# Tuning an antibody Fv against endoribonuclease YbeY

The target was endoribonuclease YbeY from the Patescibacteria group, possibly a single domain of it. The site spanned a helix, the neighboring strands and loops, and the N-terminus.

Target sequence: MKFVVANTARHSLPRVPFSMMKEKVLGKEYALSLVFVPPGKMQELNQHYRGKDVPTDILSFPLSKKTGEIYICMSAVKKKAPQFKMETATYLPFLFVHGMLHLQGHDHGKKMEALEKKFCKTLKIPTPYS

Starting Fv: VH: QVQLVQSGAEVKKPGASVKVSCKASGYTFTSANINWVRQATGQGLEWMGWMNPKSGYTGYAQKFQGRVTMTRNTSISTAYMELSSLRSEDTAVYYCAREDISGGRYGYLYLDVWGQGTTVTVSS VL: QSVLTQPPSVSAAPGQKVTISCSGSSSKFENRAFYWYQQLPGTAPKLLIYSNDERPSGIPDRFSGSKSGTSATLGITGLQTGDEADYYCGTVNLMKSISRVFGGGTKLTVL

A model of the two together, with the target as the first chain:
């Protein structure tokens, strides 16, 4: 399968059109695994990858030109959304676009912000940039 | 030049412990993770665990959980792997290997530099 | 158990081409990247291919990698006697303690 969504946390899967969003940003041929994880698993990933003893909202792992994995912790997403003056329901789709752009090799900066605005406009998703 | 240099061969009796050292040079020790992998004679590679040198956090293969401890001393750029309650099946060459986590075009979760190996023999 | 299966051995003469396969045992390997390591006799493994098809600096282009579905392939052209080694494929399982999974290894003999 070119797109797999798995939920290993104790919440329902959020109602977001992840498959359509993934196709728009990464294309049909990119093999993406999107995994929702509890805070303990996210903390382990963040400890390994970033050396930080806390969960974070999202981690992106670009594994090859056409393969990647994205991990999301909803409790961290809910905690961070107000910091960007967004509801959880609008922050999560924006964060997913953000994570996919990292898989494509983009880093934070004006180019990434422009791409985020472009894709979010197409997908009808608010951004925190105004 | 990036290098990982390991301590010398060890001979142990069943039930003992062994501690293997791995000294890093040629890069910032805390910028990459250290993994430990072993290889019994005529066998394949077996992953044991990872250690983040900056934080000291670890993750162990379930097979070794409770018997392995991976540590470091950042002031001398050295990683350690200690395996307790040794059995004859633990006879192997033990490797440390660097896991690049600095990022780049693709996630660098591969083992790009390996130590020379440390032979541990467990015999009665 | 999630296993990577490789042929135990392959052989060919100098100058020839060989391929070494690496097959994942479950559909979980579809979305993973594959890595290849070369282990010359009496030495530590050395990274040969990463991220399915990328070569580290210093690895000649006669070594190539590819992936199709849950399977990966290492290709070696222009075989040299110095290529005689064991070759291991591998992948990473981020959900299982960020573990490394290795294939059983393939012994290449250059005759």
């Amino acid at each position: 399968m070119k797109f797999v969504v798995a939920n290993t946390a104790r919440h329902s899967l959020p109602r977001v059109p992840f498959s359509m969003m993934k196709e728009k940003v990464l294309g049909k041929e990119y093999a993406l695994s999107l995994v929702f994880v509890p805070p303990g698993k996210m903390q382990e990933l963040n400890q390994h990858y970033r050396g930080k003893d806390v969960p974070t909202d999202i981690l992106s792992f670009p594994l090859s030109k056409k393969t990647g994995e994205i991990y999301i912790c909803m409790s961290a997403v809910k905690k961070k959304a107000p910091q960007f003056k967004m509801e959880t329901a609008t922050y999560l789709p924006f964060l997913f676009v953000h994570g996919m752009l990292h898989l494509q090799g983009h880093d934070h900066g004006k180019k990434m912000e422009a791409l985020e605005k472009k894709f979010c406009k197409t997908l009808k998703i608010p951004t925190p940039y105004s | 030049q990036v290098q990982l240099v390991q301590s010398g061969a060890e001979v142990k009796k069943p039930g003992a412990s062994v501690k293997v050292s791995c000294k890093a040079s040629g890069y910032t020790f805390t910028s990459a993770n250290i993994n430990w992998v072993r290889q019994a004679t005529g066998q394949g590679l077996e992953w044991m665990g990872w250690m983040n040198p900056k934080s000291g956090y670890t993750g162990y293969a379930q097979k070794f959980q409770g018997r392995v401890t991976m540590t470091r001393n950042t002031s001398i750029s050295t990683a350690y792997m200690e395996l307790s309650s040794l059995r004859s099946e633990d006879t192997a060459v033990y490797y440390c290997a660097r896991e690049d986590i600095s990022g780049g075009r693709y996630g660098y979760l591969y083992l790009d530099v390996w130590g020379q190996g440390t032979t541990v023999t467990v015999s009665s | 158990q999630s296993v990577l299966t490789q042929p135990p051995s392959v052989s060919a003469a100098p100058g020839q081409k060989v391929t070494i396969s690496c097959s994942g045992s479950s559909s979980k390997f579809e979305n993973r990247a594959f890595y290849w390591y070369q282990q010359l006799p009496g030495t530590a493994p050395k990274l040969l291919i990463y991220s399915n098809d990328e070569r580290p600096s210093g690895i000649p282009d006669r070594f190539s990698g590819s992936k199709s579905g849950t399977s990966a392939t290492l290709g070696i052209t222009g075989l040299q006697t110095g290529d005689e080694a064991d070759y291991y494929c591998g992948t990473v399982n981020l959900m299982k303690s960020i573990s490394r999974v290795f294939g059983g290894g393939t012994k290449l003999t250059v005759l």

All structures were modelled, and every outcome is a prediction from those models rather than a measurement. HC and LC mark the antibody's heavy and light chains, and residues without a prefix are the target's. Numbering is sequential along each chain. Each variant was built on, and compared with, the best so far, called the working design.

## The L63 to K65 edge

LC S51D underperformed in silico. The serine had hydrogen-bonded to the L63 backbone, whereas aspartate only rested against L63 and S64. Losing a hydroxyl that can donate a hydrogen bond was a plausible cause.

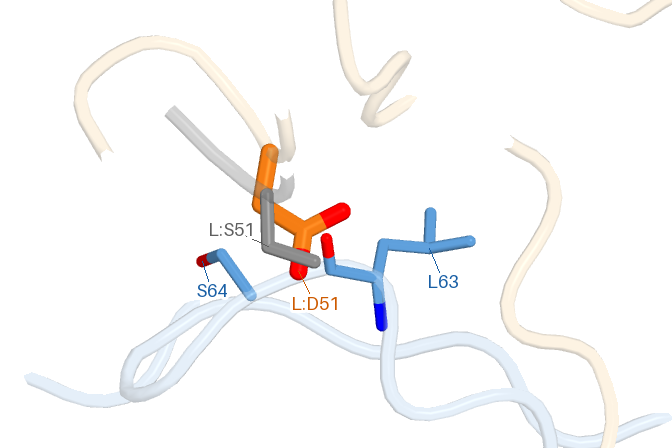
LC S51D, with the old side chain in gray, the new one in orange, and target residues L63 and S64 in blue. Only one of the repeated predictions is pictured each time, with dashes for its possible hydrogen bonds; the discussion ignores those that don't recur across predictions.

For HC E99D + LC S51K, the predicted effect was negative. Lysine also lacked the L63 backbone bond, and the salt bridge from LC E54 to K65 disappeared. The shorter HC D99 lost the hydrogen bond to H48, so either mutation could have been responsible.

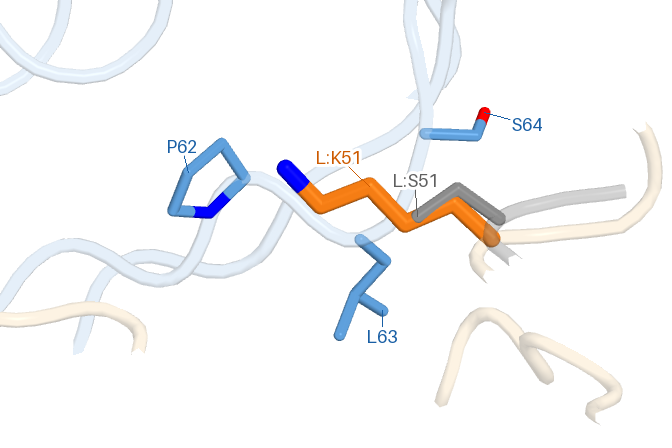
LC S51K beside P62, L63 and S64.

HC Y106V was expected to reduce affinity. Tyrosine had lain against S64 and K65, while valine settled against Y49 and F61. The small side chain may have buried too little there to repay the move.

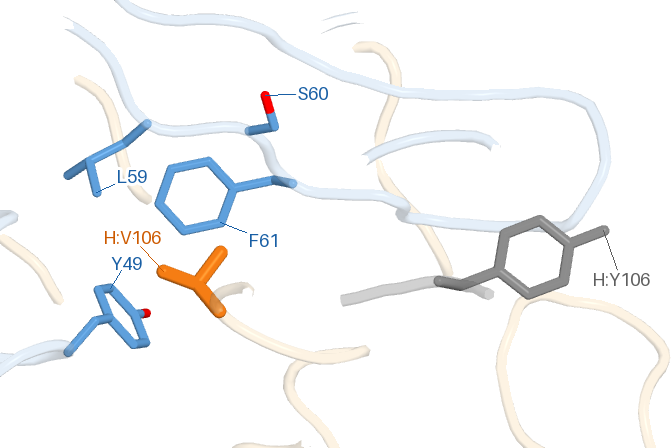
HC Y106V near Y49, L59, S60 and F61, with the old binder overlaid on the new pose.

## The N-terminal strands and the helix

LC N31R outperformed the starting Fv in silico and became the working design. Arginine kept the asparagine's A31 contact and S33 hydrogen bond, while also reaching V4 and bonding to the M1 backbone. Its length probably let it lie across the strands and still present a donor at the tip.

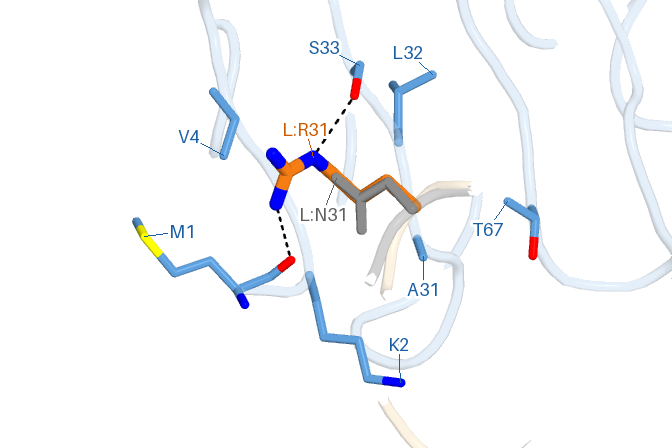
LC N31R among M1, V4, A31 and S33.

LC R31N + LC I98G had a negative predicted effect. The reversion gave up M1 and V4. Isoleucine had covered E44, L45 and H48 on the helix, where glycine only grazed H48 and Y49. Its own cost could not be separated from that of the reversion.

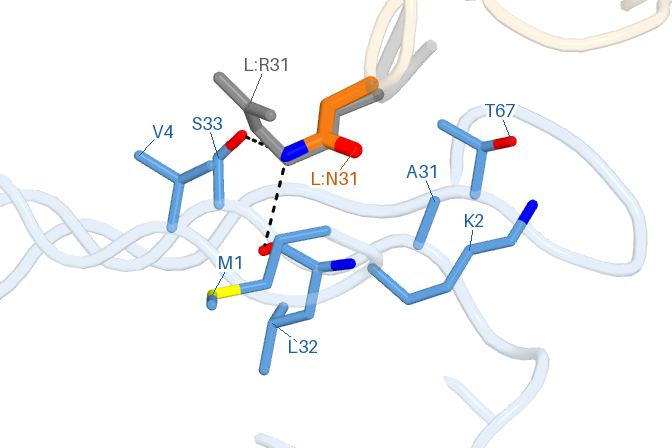
LC R31N with M1, V4, A31 and S33.

LC E54W + LC L94K underperformed by a wide margin in silico. The glutamate had paired with K65, and the leucine had nestled among L45, Y49, F61 and Y71. The variant could not be placed reliably, leaving its contacts unknown. Burying a charge in that hydrophobic patch was a likely problem, though removing the salt bridge may also have mattered.

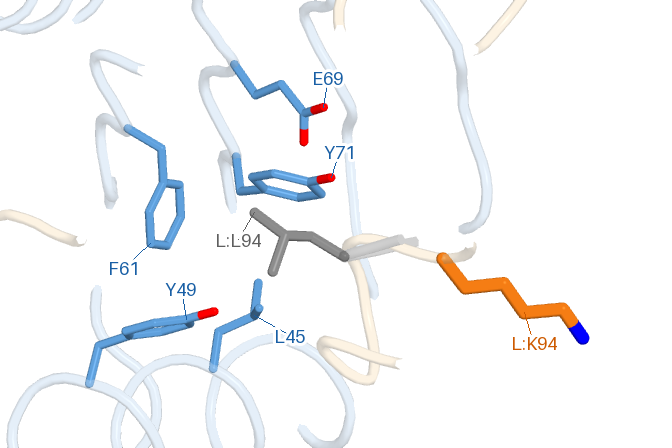
LC L94K overlaid on the earlier design's pose, near L45, Y49, F61, E69 and Y71.

HC E99N + LC R31I was expected to reduce affinity. Neither new side chain held a stable contact, so their predecessors' bonds to H48, M1 and S33 were gone, and LC E30 also let go of M1. Isoleucine had neither the reach nor the hydrogen-bond donors of arginine.

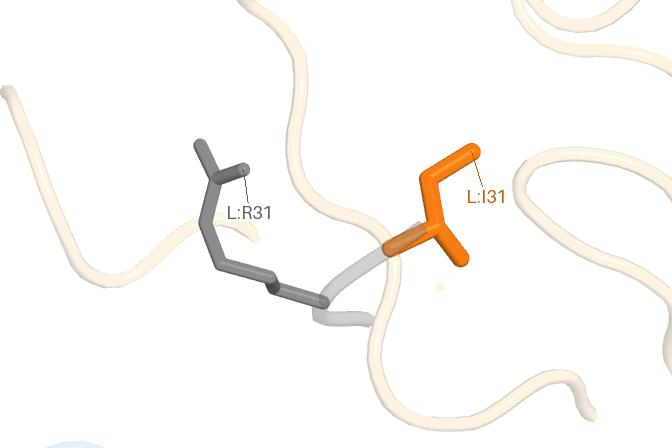
LC R31I, with the old binder overlaid on the new pose and no target residue close enough to draw.

## Between Y49 and S64

The predicted effect of HC E99D + HC Y106S was negative. Aspartate again fell short of bonding to H48. Serine only skimmed the stretch from P62 to S64, which the tyrosine ring had covered along with K65. Both shortened side chains thus gave up contact.

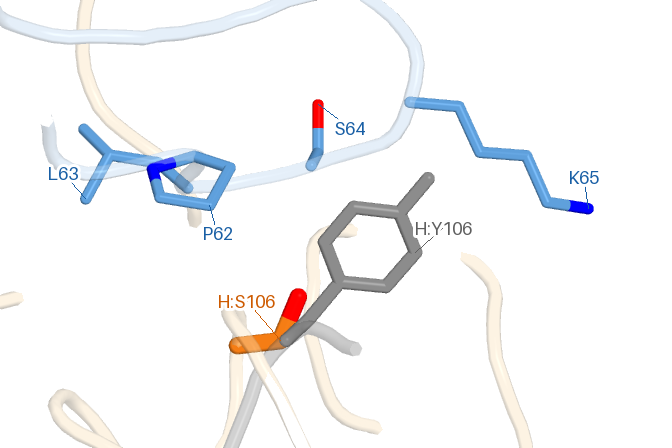
HC Y106S alongside P62, L63, S64 and K65.

HC Y106L alone underperformed in silico. Like valine, leucine left the P62 to K65 stretch, in this case for Y49, R50, L59 and F61. Meanwhile HC Y108 lost its contact with Y49. The new site suited a nonpolar side chain, but apparently did not offset the losses.

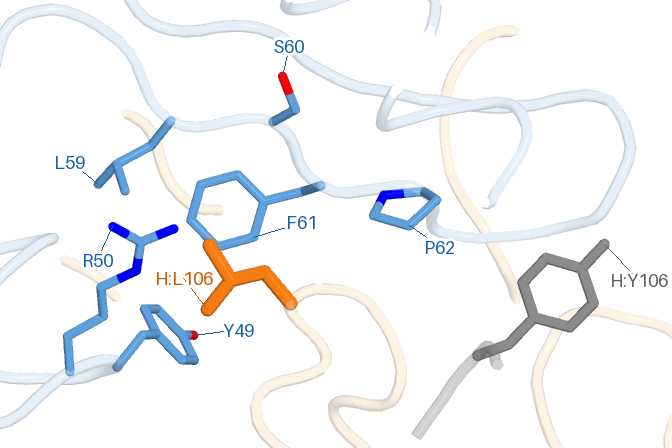
HC Y106L near Y49, R50, L59 and F61, with the old binder overlaid on the new pose.

HC E99I + LC N52D was expected to enhance affinity, and both mutations were carried forward. Isoleucine dropped the H48 hydrogen bond and found no lasting partner, while aspartate bonded to S64 just as asparagine had. The contacts did not explain the gain. A charged acceptor might have suited S64 better, or removing the glutamate might have eased a desolvation cost.

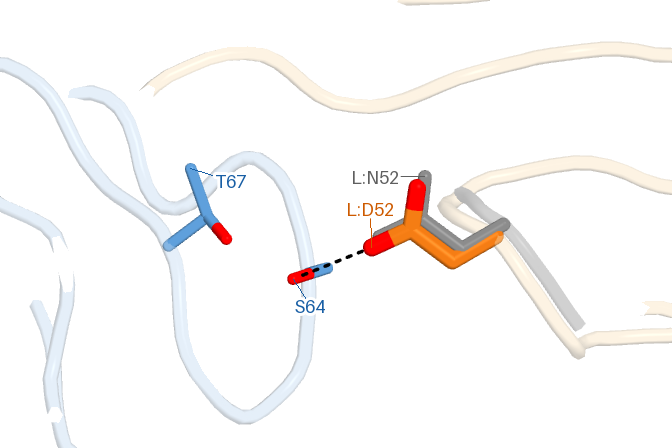
LC N52D next to S64 and T67.

For HC Y106L + HC Y108I + HC L109H, the predicted effect was positive, and all three entered the working design. HC L106 again left the edge for the patch formed by Y49, R50 and L59 to F61. HC I108 surrendered most of its tyrosine's contact with Y49 and F61.

Where HC L109 had touched only L63, histidine lay against Y49, F61 and L63 and hydrogen-bonded to Y49 and the P62 backbone. It may have covered ground that the two tyrosines vacated, which would explain why HC Y106L fared differently here, but no variant isolated it.

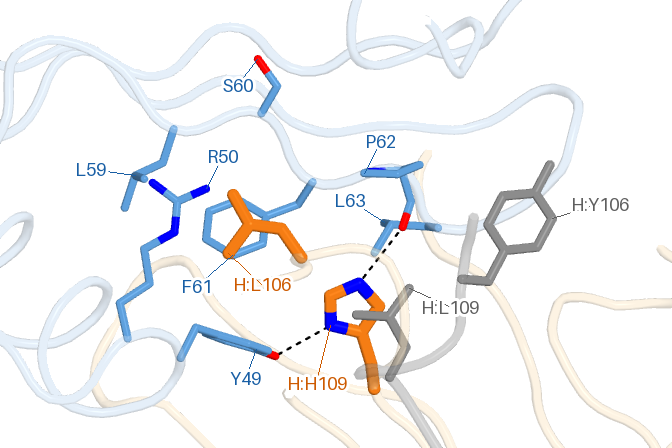
HC Y106L + HC L109H around Y49, R50, F61, P62 and L63, with the old binder overlaid on the new pose.

## Around M1 and H48

LC R31E underperformed the working design in silico. Glutamate merely brushed A31 and T67, losing the bonds to M1 and S33 and the packing against V4. A carboxylate cannot donate to a backbone carbonyl, which fitted the idea that this position needed a long donor.

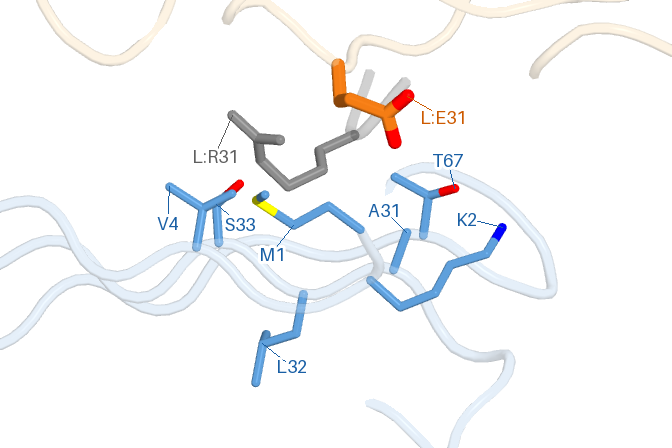
LC R31E with M1, V4, A31, S33 and T67.

HC R105T left predicted affinity about unchanged and was not kept. Both side chains made only glancing contact with Y49, so there was probably little to gain or lose.

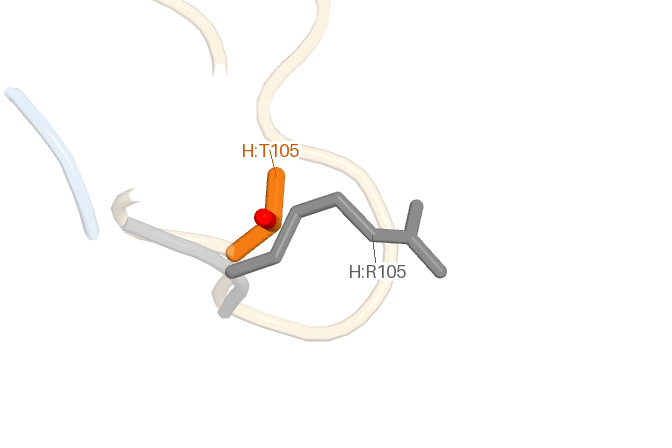
HC R105T, with no target residue close enough to draw.

HC L106Y + LC R31N + LC I98A was expected to reduce affinity sharply. Tyrosine returned to the P62 to K65 edge, and asparagine retained only the S33 bond. Alanine touched H48 and Y49 but lost E44 and L45. HC N52 also lost its bonds to the Q47 and H48 backbone, so the damage was widespread and could not be assigned to one mutation.

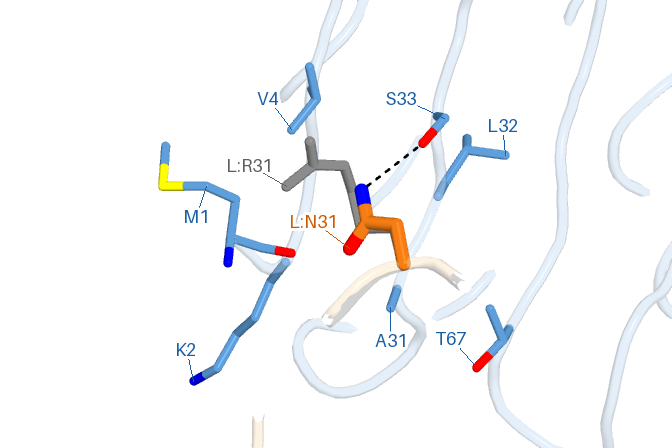
LC R31N near M1, V4, A31 and S33.

The predicted effect of LC E30M was roughly neutral, and the glutamate stayed. Methionine still lay against M1, but lost the hydrogen bond to its backbone and the salt bridge with K2. Those polar contacts may have been worth little in competition with water.

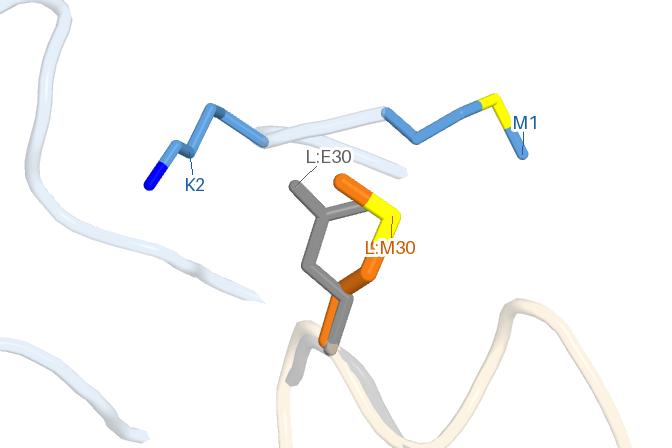
LC E30M beside M1 and K2.

HC W50H + HC I108L underperformed in silico. Tryptophan had covered Q47 and H48, whereas histidine gained a hydrogen bond to H48 but left Q47. Leucine lost even the faint Y49 contact, and HC S55 and HC Y57 came away from G51. The smaller ring may have loosened the fit at the helix end, though it was not tested alone.

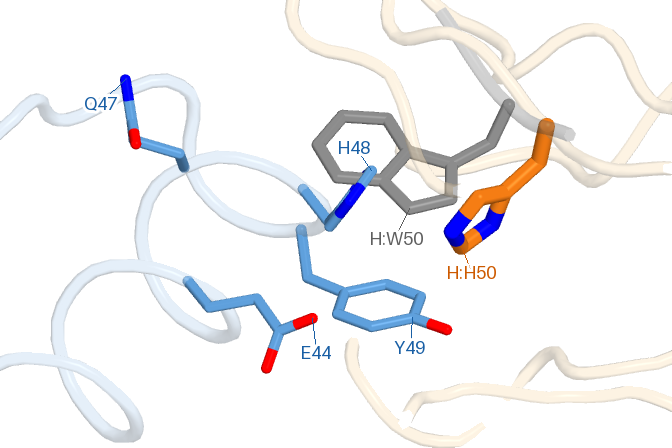
HC W50H with E44, Q47, H48 and Y49.

## The whole interface

The best design combined HC E99I + HC Y106L + HC Y108I + HC L109H with LC N31R + LC N52D. It far outperformed the starting Fv in silico, and its interface was modelled with confidence.

Final Fv: VH: QVQLVQSGAEVKKPGASVKVSCKASGYTFTSANINWVRQATGQGLEWMGWMNPKSGYTGYAQKFQGRVTMTRNTSISTAYMELSSLRSEDTAVYYCARIDISGGRLGIHYLDVWGQGTTVTVSS VL: QSVLTQPPSVSAAPGQKVTISCSGSSSKFERRAFYWYQQLPGTAPKLLIYSDDERPSGIPDRFSGSKSGTSATLGITGLQTGDEADYYCGTVNLMKSISRVFGGGTKLTVL

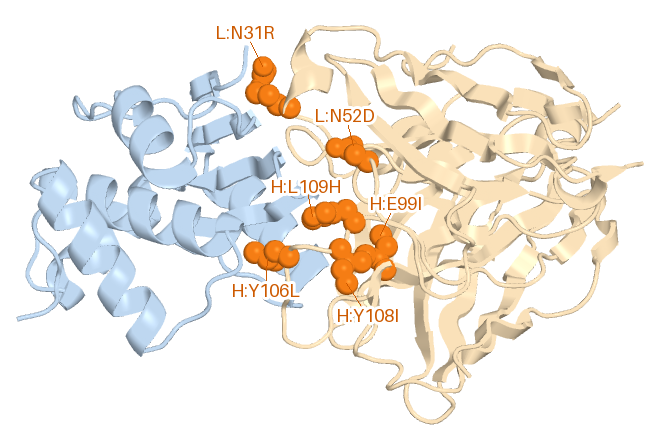
The final complex, with the target in pale blue, the binder in pale orange and the side chains that differ from the start as orange spheres.

The predictions favored nonpolar cover over L45, Y49, F61 and Y71, supplied by LC L94, LC I98 and HC L106. The last was favored only in a design that also carried HC I108 and the hydrogen-bonding ring of HC H109. The clearest single preferences were a long donor, LC R31, spanning S33 to M1, and a small hydroxyl, LC S51, at the L63 backbone. Support for the large ring of HC W50 at Q47 and H48, and for HC I99 with LC D52, came only from combined mutations.

The predictions disfavored shorter or acidic replacements for LC R31, a charge in place of LC S51, and small side chains at HC position 106. Variants that put lysine at LC position 94 or trimmed LC I98 also fell behind, though always with other mutations present. HC R105 and LC E30 each tolerated the one substitution tried.